Side-chain swaps in an antibody Fv against ThiS

Our target is the bacterial thiamine biosynthesis protein ThiS: MIEITVNGNISNLDQPTSINEFLELKGFGDRSVAVAINSIVIRRTSFDETIINDGDVVEIVRPVGGGV

We start from this antibody Fv: VH: QVQLVESGGGLVQPGGSLRLSCAASGLTLSDEYMNWVRQAPGKGLEWVSVIALRDKTFYADSVKGRFTISRHNSKNTLYLEMNSLRPEDTAVYYCARTNMFLELAMDVWGQGTTVTVSS VL: DIQLTQSPSSLSASVGDRVTITCQASQDIDTALNWYQQKPGKAPKLLIYDATNLHTGVPSRFSASGSGTDFTFTISSLQPEDIATYYCQHYDTKNKVVITFGGGTKVEIK

In silico complex, binder last:
């Protein structure tokens, strides 16, 4: 079990998880979003190789004022 | 329409200080990944600094410790505080938005403000 | 740090010519390369992002290709309004946040 922060809210995951896997779990799998880990934006082409770990601060940013 | 307008450039002596401003319209700077990029006369583009999400800041080695990037949310304005200025800091300074949805490309630029560091 | 080497530093071509510019990265950067146009006295303008994608409103005569270390930018039929300096650019977030521009390629009409 790991504990992370997502858009300012505490969230728990069973294990360290890739960004793509995480977005699927959170229901963003069919949306274009930007993701930052510890304030550093991660390129979309790096989502599969980038692992969210215990204590990470994750920001999910939607396009055009929150995804509309 | 989105617009960025830099101001605050001028002539300053070596060792002096100057603060540049970048006023934004059509976007909310607090939500943006914002840069300063400079161009010395007759030279290429050189990145200076970025302010990322949650106001995390990063600097080029050439300006680290001398320049401070910041923003004021209620004024929707980006700043670059420049201290201990050197002749090699002479350049046109642009502010630019990094688009997090265009693979970190800089898609919006201001027209620049000129800083001259000379005796 | 990653360095970008553009070639050539300048070129002259006739209206209608095909123009090719290269950008070489000192390390494998996948597709993390953008291209900008800067006309004399103007701010840079984004043309191409992520190695190959045309930005909105950019004419189709502009194109680019490449991945890894070798990148190519092409103007299929040079127009008078394409007189500018062209820059490649990389955004490195893996080790530390660093943005790097190539040295630029000045394109002129014969």
């Amino acid at each position: 079990m790991i504990e992370i922060t997502v858009n300012g809210n505490i969230s728990n995951l069973d294990q360290p998880t890739s960004i793509n896997e995480f977005l699927e779990l959170k229901g963003f799998g069919d949306r274009s979003v930007a993701v930052a880990i510890n304030s550093i934006v991660i390129r979309r082409t790096s989502f599969d190789e980038t692992i969210i770990n215990d204590g990470d601060v994750v920001e999910i940013v939607r396009p055009v004022g929150g995804g509309v | 329409q989105v617009q960025l307008v830099e101001s605050g450039g001028g002539l300053v002596q070596p060792g002096g200080s100057l603060r540049l401003s970048c006023a934004a319209s059509g976007l909310t700077l607090s939500d943006e990944y914002m840069n300063w990029v400079r161009q010395a006369p007759g030279k290429g583009l050189e990145w200076v600094s970025v302010i990322a999400l949650r106001d995390k800041t990063f600097y080029a080695d050439s300006v680290k410790g001398r320049f401070t990037i910041s923003r004021h949310n209620s004024k929707n304005t980006l700043y670059l505080e420049m201290n201990s200025l050197r002749p090699e800091d002479t350049a046109v300074y642009y502010c630019a938005r990094t688009n997090m949805f265009l693979e970190l490309a800089m898609d919006v630029w201001g027209q620049g403000t000129t800083v001259t560091v000379s005796s | 740090d990653i360095q970008l080497t553009q070639s050539p530093s300048s070129l002259s071509a006739s209206v209608g010519d095909r123009v090719t510019i290269t950008c070489q990265a000192s390390q494998d950067i996948d597709t993390a390369l953008n291209w900008y146009q800067q006309k004399p006295g103007k701010a840079p303008k984004l043309l191409i992002y992520d190695a190959t994608n045309l930005h909105t409103g950019v004419p189709s005569r502009f194109s680019a290709s490449g991945s890894g270390t070798d990148f190519t930018f092409t103007i299929s039929s040079l127009q008078p309004e394409d007189i500018a300096t062209y820059y490649c650019q990389h955004y490195d977030t893996k080790n530390k946040v660093v943005i790097t521009f190539g040295g630029g390629t000045k394109v002129e009409i014969k």

Every structure and outcome here is a computed prediction, and none has been tested by experiment.

We begin with L:T93N, where L: and H: mark the antibody's light and heavy chains, target residues have no prefix, and numbering is sequential along each chain. This threonine in CDR-L3 rests against I40. The swap is predicted to be tolerated, with no real gain, so the starting Fv remains our parent sequence, the one we build on. Asparagine keeps the I40 contact and adds a hydrogen bond to the V41 backbone, which may only repay the cost of taking its amide out of water.

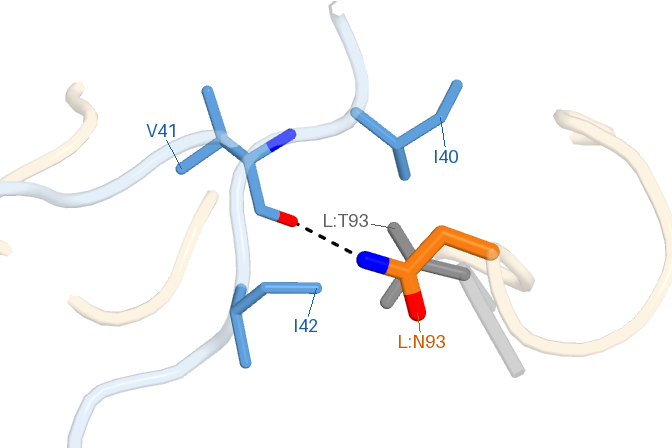
L:T93N beside I40, V41 and I42, with the old side chain in gray, the new one in orange and target residues in blue. Dashes in these pictures mark polar contacts in a single prediction; a bond that most other predictions lack is treated as absent in the text.

Next comes H:L53E in CDR-H2, where the leucine lies against E59. This design is a poorer predicted binder, and we leave it. The glutamate cannot be placed reliably, so we have no new contacts to read, but repulsion from the acidic E59 is a reasonable guess.

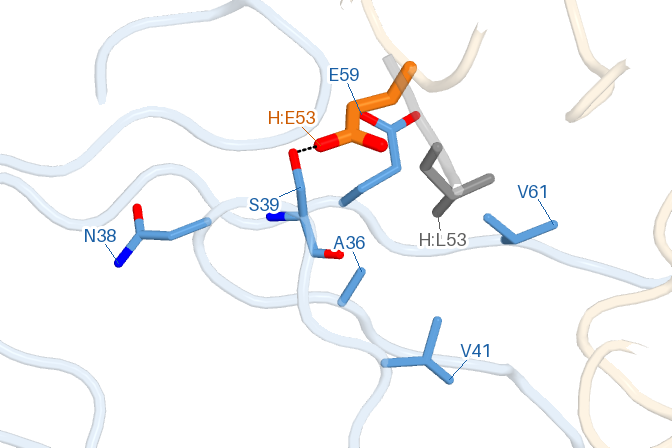
H:L53E with surrounding target residues, including S39, V41 and E59.

Now take two swaps together in CDR-L3, L:Y91I/L:N95G. Neither original residue makes a consistent contact with the target. The pair is predicted to be advantageous, and this design becomes the parent sequence. The isoleucine has no lasting contact either, and the glycine only grazes I40. Elsewhere, though, H:L53 now meets V41, and H:E103 forms a salt bridge with R43. Perhaps the altered loop lets the Fv settle differently, but we cannot say which swap is responsible.

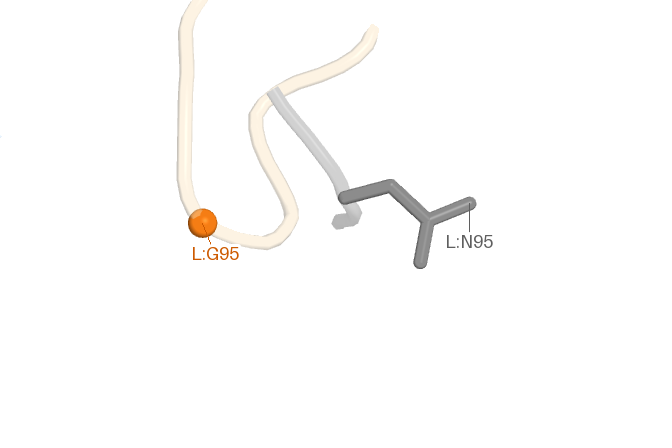
L:N95G, with the previous binder superimposed on the new pose.

In CDR-L2, L:N53S replaces an asparagine that has no regular partner on the target. Predicted binding is essentially unchanged, and the parent sequence stays. Serine finds no partner either, which is probably why the exchange matters so little.

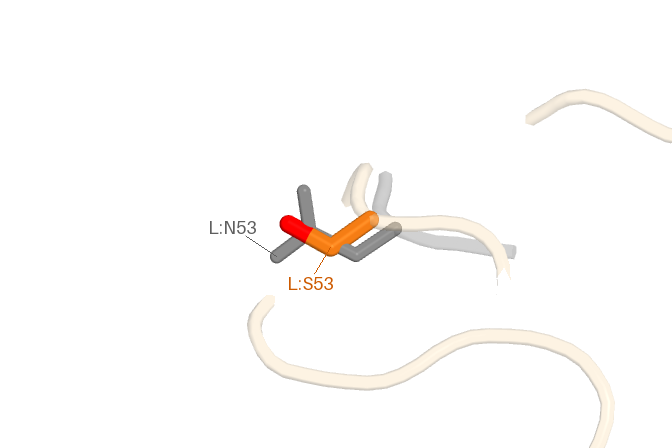
A close view of L:N53S.

In the same loop, L:D50L changes an aspartate that forms a salt bridge with R43. The swap is predicted to be damaging, so we keep the aspartate. Leucine gets no firm hold on the target, and the bridge from H:E103 to R43 also disappears. New hydrogen bonds link H:Y33 to the S39 backbone and the L:I91 backbone to R43, but they apparently cannot make up for two lost charge pairs.

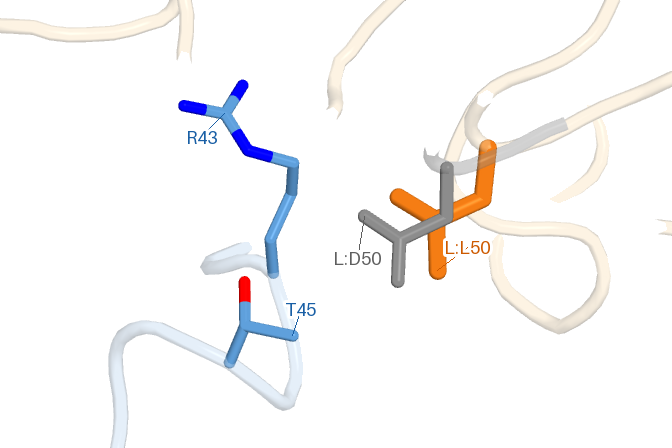
L:D50L near R43 and T45.

Over in CDR-H3, H:L104W alters a leucine that sits against V41 and R43. We get a poorer predicted binder and set it aside. Tryptophan still touches V41 and hydrogen bonds to its backbone, while H:Y33 and H:M100 gain contacts too. But this position no longer touches R43, and H:L53 comes away from V41. The bulky ring probably shifts the fit, a reminder that added contacts need not improve an interface.

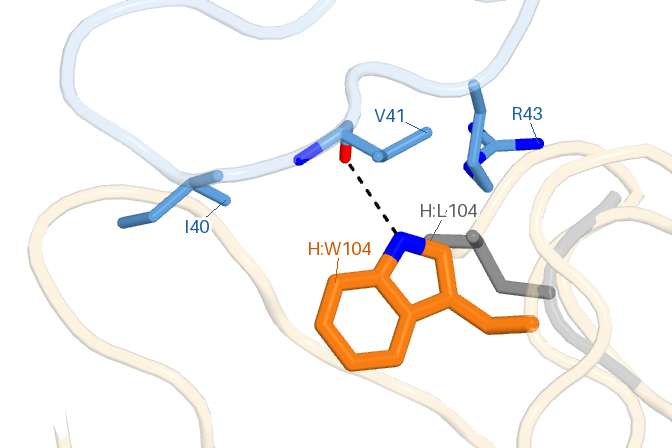
H:L104W alongside I40, V41 and R43.

With H:Y33V we move to CDR-H1, where the tyrosine of the parent sequence leans on V41 and hydrogen bonds to its backbone. This is a better predicted binder, and we carry the valine forward. It only brushes V41, and H:L53 loses touch with S39, while H:E103 gains contact with R44 and L:D30 comes near the similarly charged E49. These mixed changes don't readily explain the gain, though a smaller side chain may give neighboring loops room to settle.

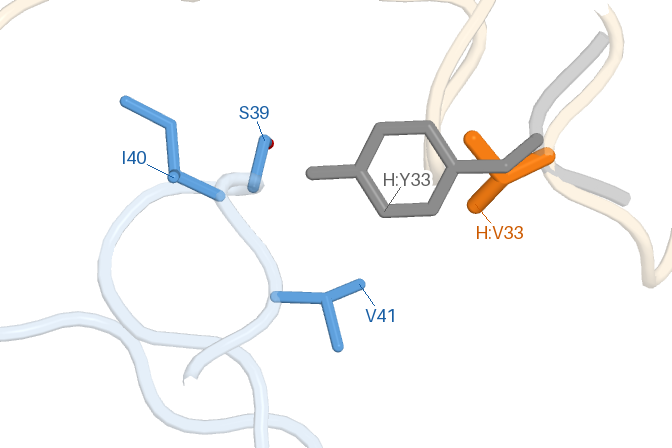
H:Y33V facing S39, I40 and V41.

Consider now a swap on each chain, H:A52R/L:T93D. The alanine, in CDR-H2, just reaches S39, and the threonine contacts I40. Together they are predicted to be severely damaging, and neither is kept. Arginine hydrogen bonds to the S39 backbone, and aspartate stays on I40. However, H:L53 leaves V41 and H:F58 leaves I40. Losing that hydrophobic packing plausibly outweighs any relief as L:D30 moves away from E49, though we cannot divide the blame between the swaps.

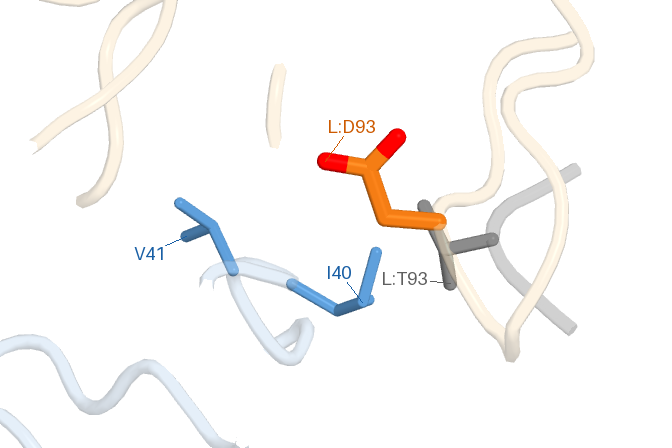
L:T93D next to I40 and V41.

Back in CDR-H3, H:F101R replaces a phenylalanine nestled among V33, A34, V61, R62 and P63. The result is a far poorer predicted binder, so the parent sequence stands. Of those contacts, arginine retains only P63. A flexible, charged side chain seems ill suited to a largely nonpolar patch that the flat ring covered.

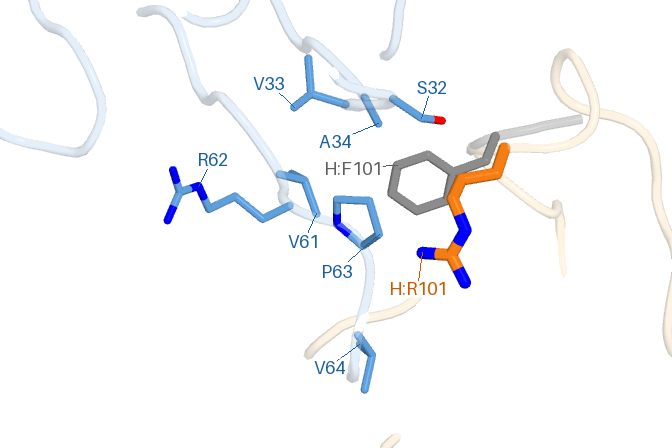
H:F101R among target residues including V33, A34, V61, R62 and P63.

What about L:G95Y, at the CDR-L3 glycine that grazes I40? It is predicted to be tolerated but brings no advantage, and we keep glycine. For all its size, tyrosine also just skims I40, suggesting that the side chain lies mostly outside the interface.

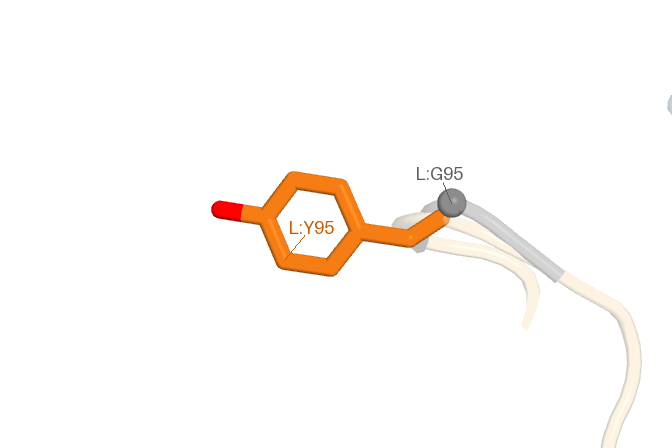
A close view of L:G95Y.

L:G95D puts a charge in place of that same glycine at the fringe of I40. Predicted binding stays about level, and the parent sequence is unchanged. Aspartate makes only the same faint contact, so this position appears fairly indifferent to both size and charge.

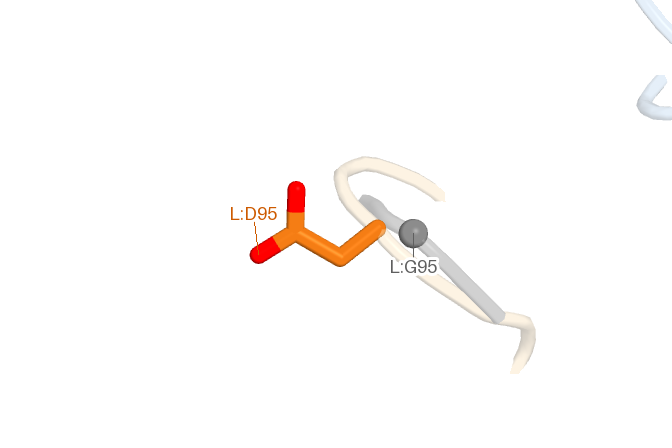
A close view of L:G95D.

With H:F101L, we exchange the ring that spans V33, A34 and V61 through P63 for a smaller hydrophobic group. This swap is predicted to be strongly damaging and is dropped. Leucine touches S32, V33 and A34 but loses the whole stretch from V61 to P63. Being nonpolar is apparently not enough to cover both sides of this patch.

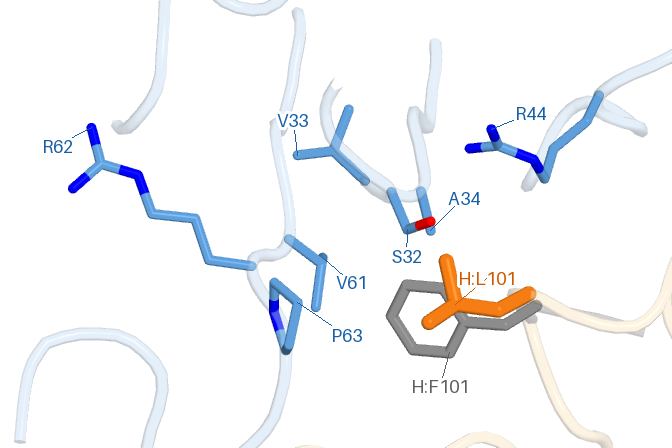
H:F101L with S32 through A34, R44, and V61 through P63.

H:F101I places a beta-branched side chain where the phenylalanine meets those same two stretches. It gives a poorer predicted binder, though the drop is smaller than with leucine or arginine, and phenylalanine stays. Isoleucine contacts A34, R44 and P63. Keeping a foothold on each side may soften the loss, without matching the ring's broad coverage.

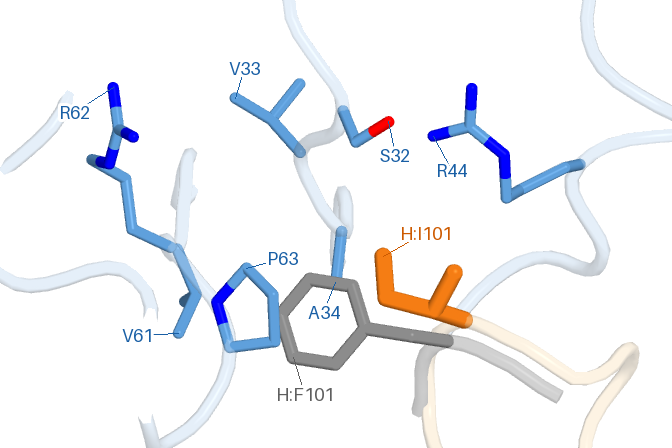
H:F101I amid target residues including A34, R44, V61 and P63.

We turn to L:T93E, at the CDR-L3 threonine resting on I40. This swap is predicted to be advantageous and enters the parent sequence. Glutamate lies along I40, I42 and R43, forms a salt bridge with R43, and hydrogen bonds to the R43 backbone and to S46. Its neighbor L:K94 also gains a hydrogen bond to S46, and H:R54 closes against E59, although H:E103 gives up its packing and salt bridge with R43. Glutamate probably combines a suitable charge with enough reach. The shorter asparagine made no such contacts with R43, and neither did aspartate in its paired design.

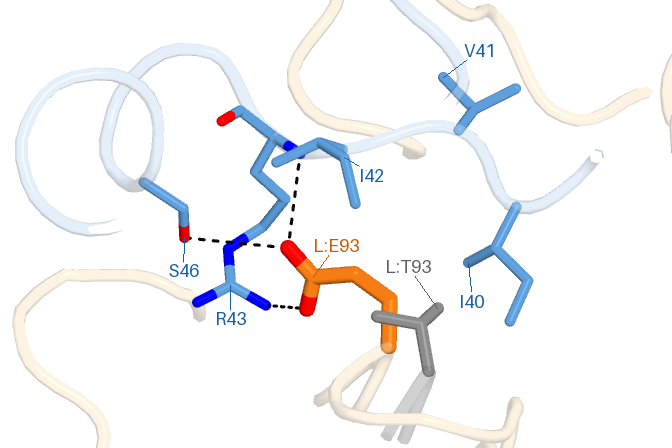
L:T93E beside I40 through R43 and S46.

Nearby in CDR-L3, L:I91N changes an isoleucine that lightly touches R43. The design is a poorer predicted binder, so isoleucine remains. Asparagine has no stable contact with the target, both H:F58 and L:E93 lose I40, and the H:L53 backbone loses its hydrogen bond to S39. These scattered losses suggest that isoleucine helps position the loops, even while contributing little direct contact.

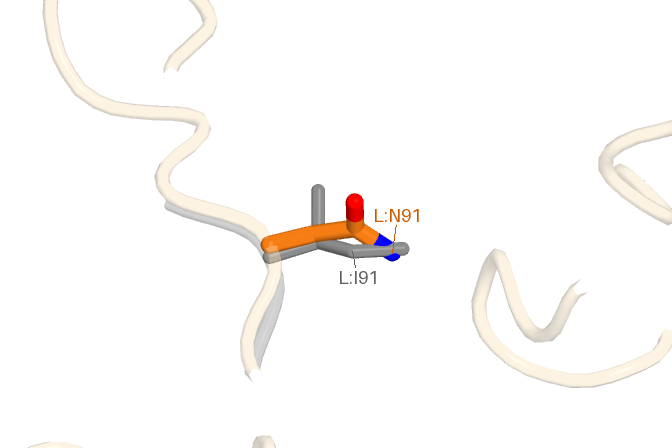
A close view of L:I91N.

That leaves H:Y33V/L:Y91I/L:T93E/L:N95G as our best design. It is a far better predicted binder than the starting Fv, and its interface is modelled with moderate confidence.

Here is its sequence: VH: QVQLVESGGGLVQPGGSLRLSCAASGLTLSDEVMNWVRQAPGKGLEWVSVIALRDKTFYADSVKGRFTISRHNSKNTLYLEMNSLRPEDTAVYYCARTNMFLELAMDVWGQGTTVTVSS VL: DIQLTQSPSSLSASVGDRVTITCQASQDIDTALNWYQQKPGKAPKLLIYDATNLHTGVPSRFSASGSGTDFTFTISSLQPEDIATYYCQHIDEKGKVVITFGGGTKVEIK

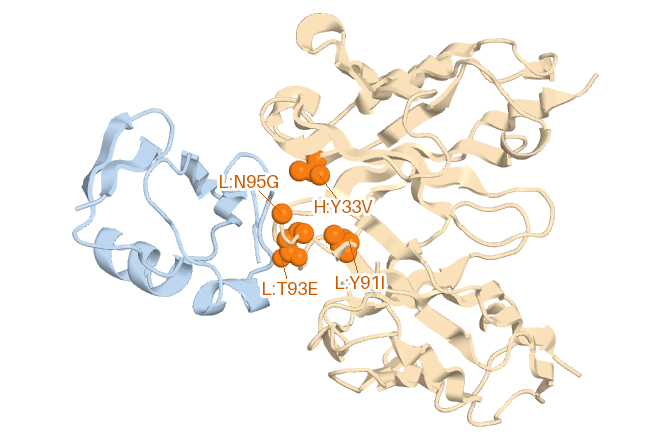
The final complex, with ThiS in pale blue, the Fv in pale orange and side chains that differ from the start as orange spheres.

So what does ThiS want from a binder? The predictions favor phenylalanine at H:101, spanning the patch formed by V33, A34 and V61 through P63. They favor hydrophobic cover for I40 and V41, supplied here by H:L53, H:F58, H:M100, H:L104 and L:V97. Around that core they favor complementary charges, with a long acidic side chain at L:93 reaching R43, while H:R54 pairs with E59 and L:K94 with E49. Aspartate is preferred to leucine at L:50, although its salt bridge is not among the final contacts. In supporting positions, valine is favored over tyrosine at H:33 and isoleucine over asparagine at L:91, whereas L:53 and L:95 accept the alternatives tried.

The predictions argue against an acid at H:53 near E59, a bulky tryptophan at H:104, and an aliphatic or charged replacement for H:F101. They also suggest caution with any swap that gains a hydrogen bond while loosening the packing around I40 and V41.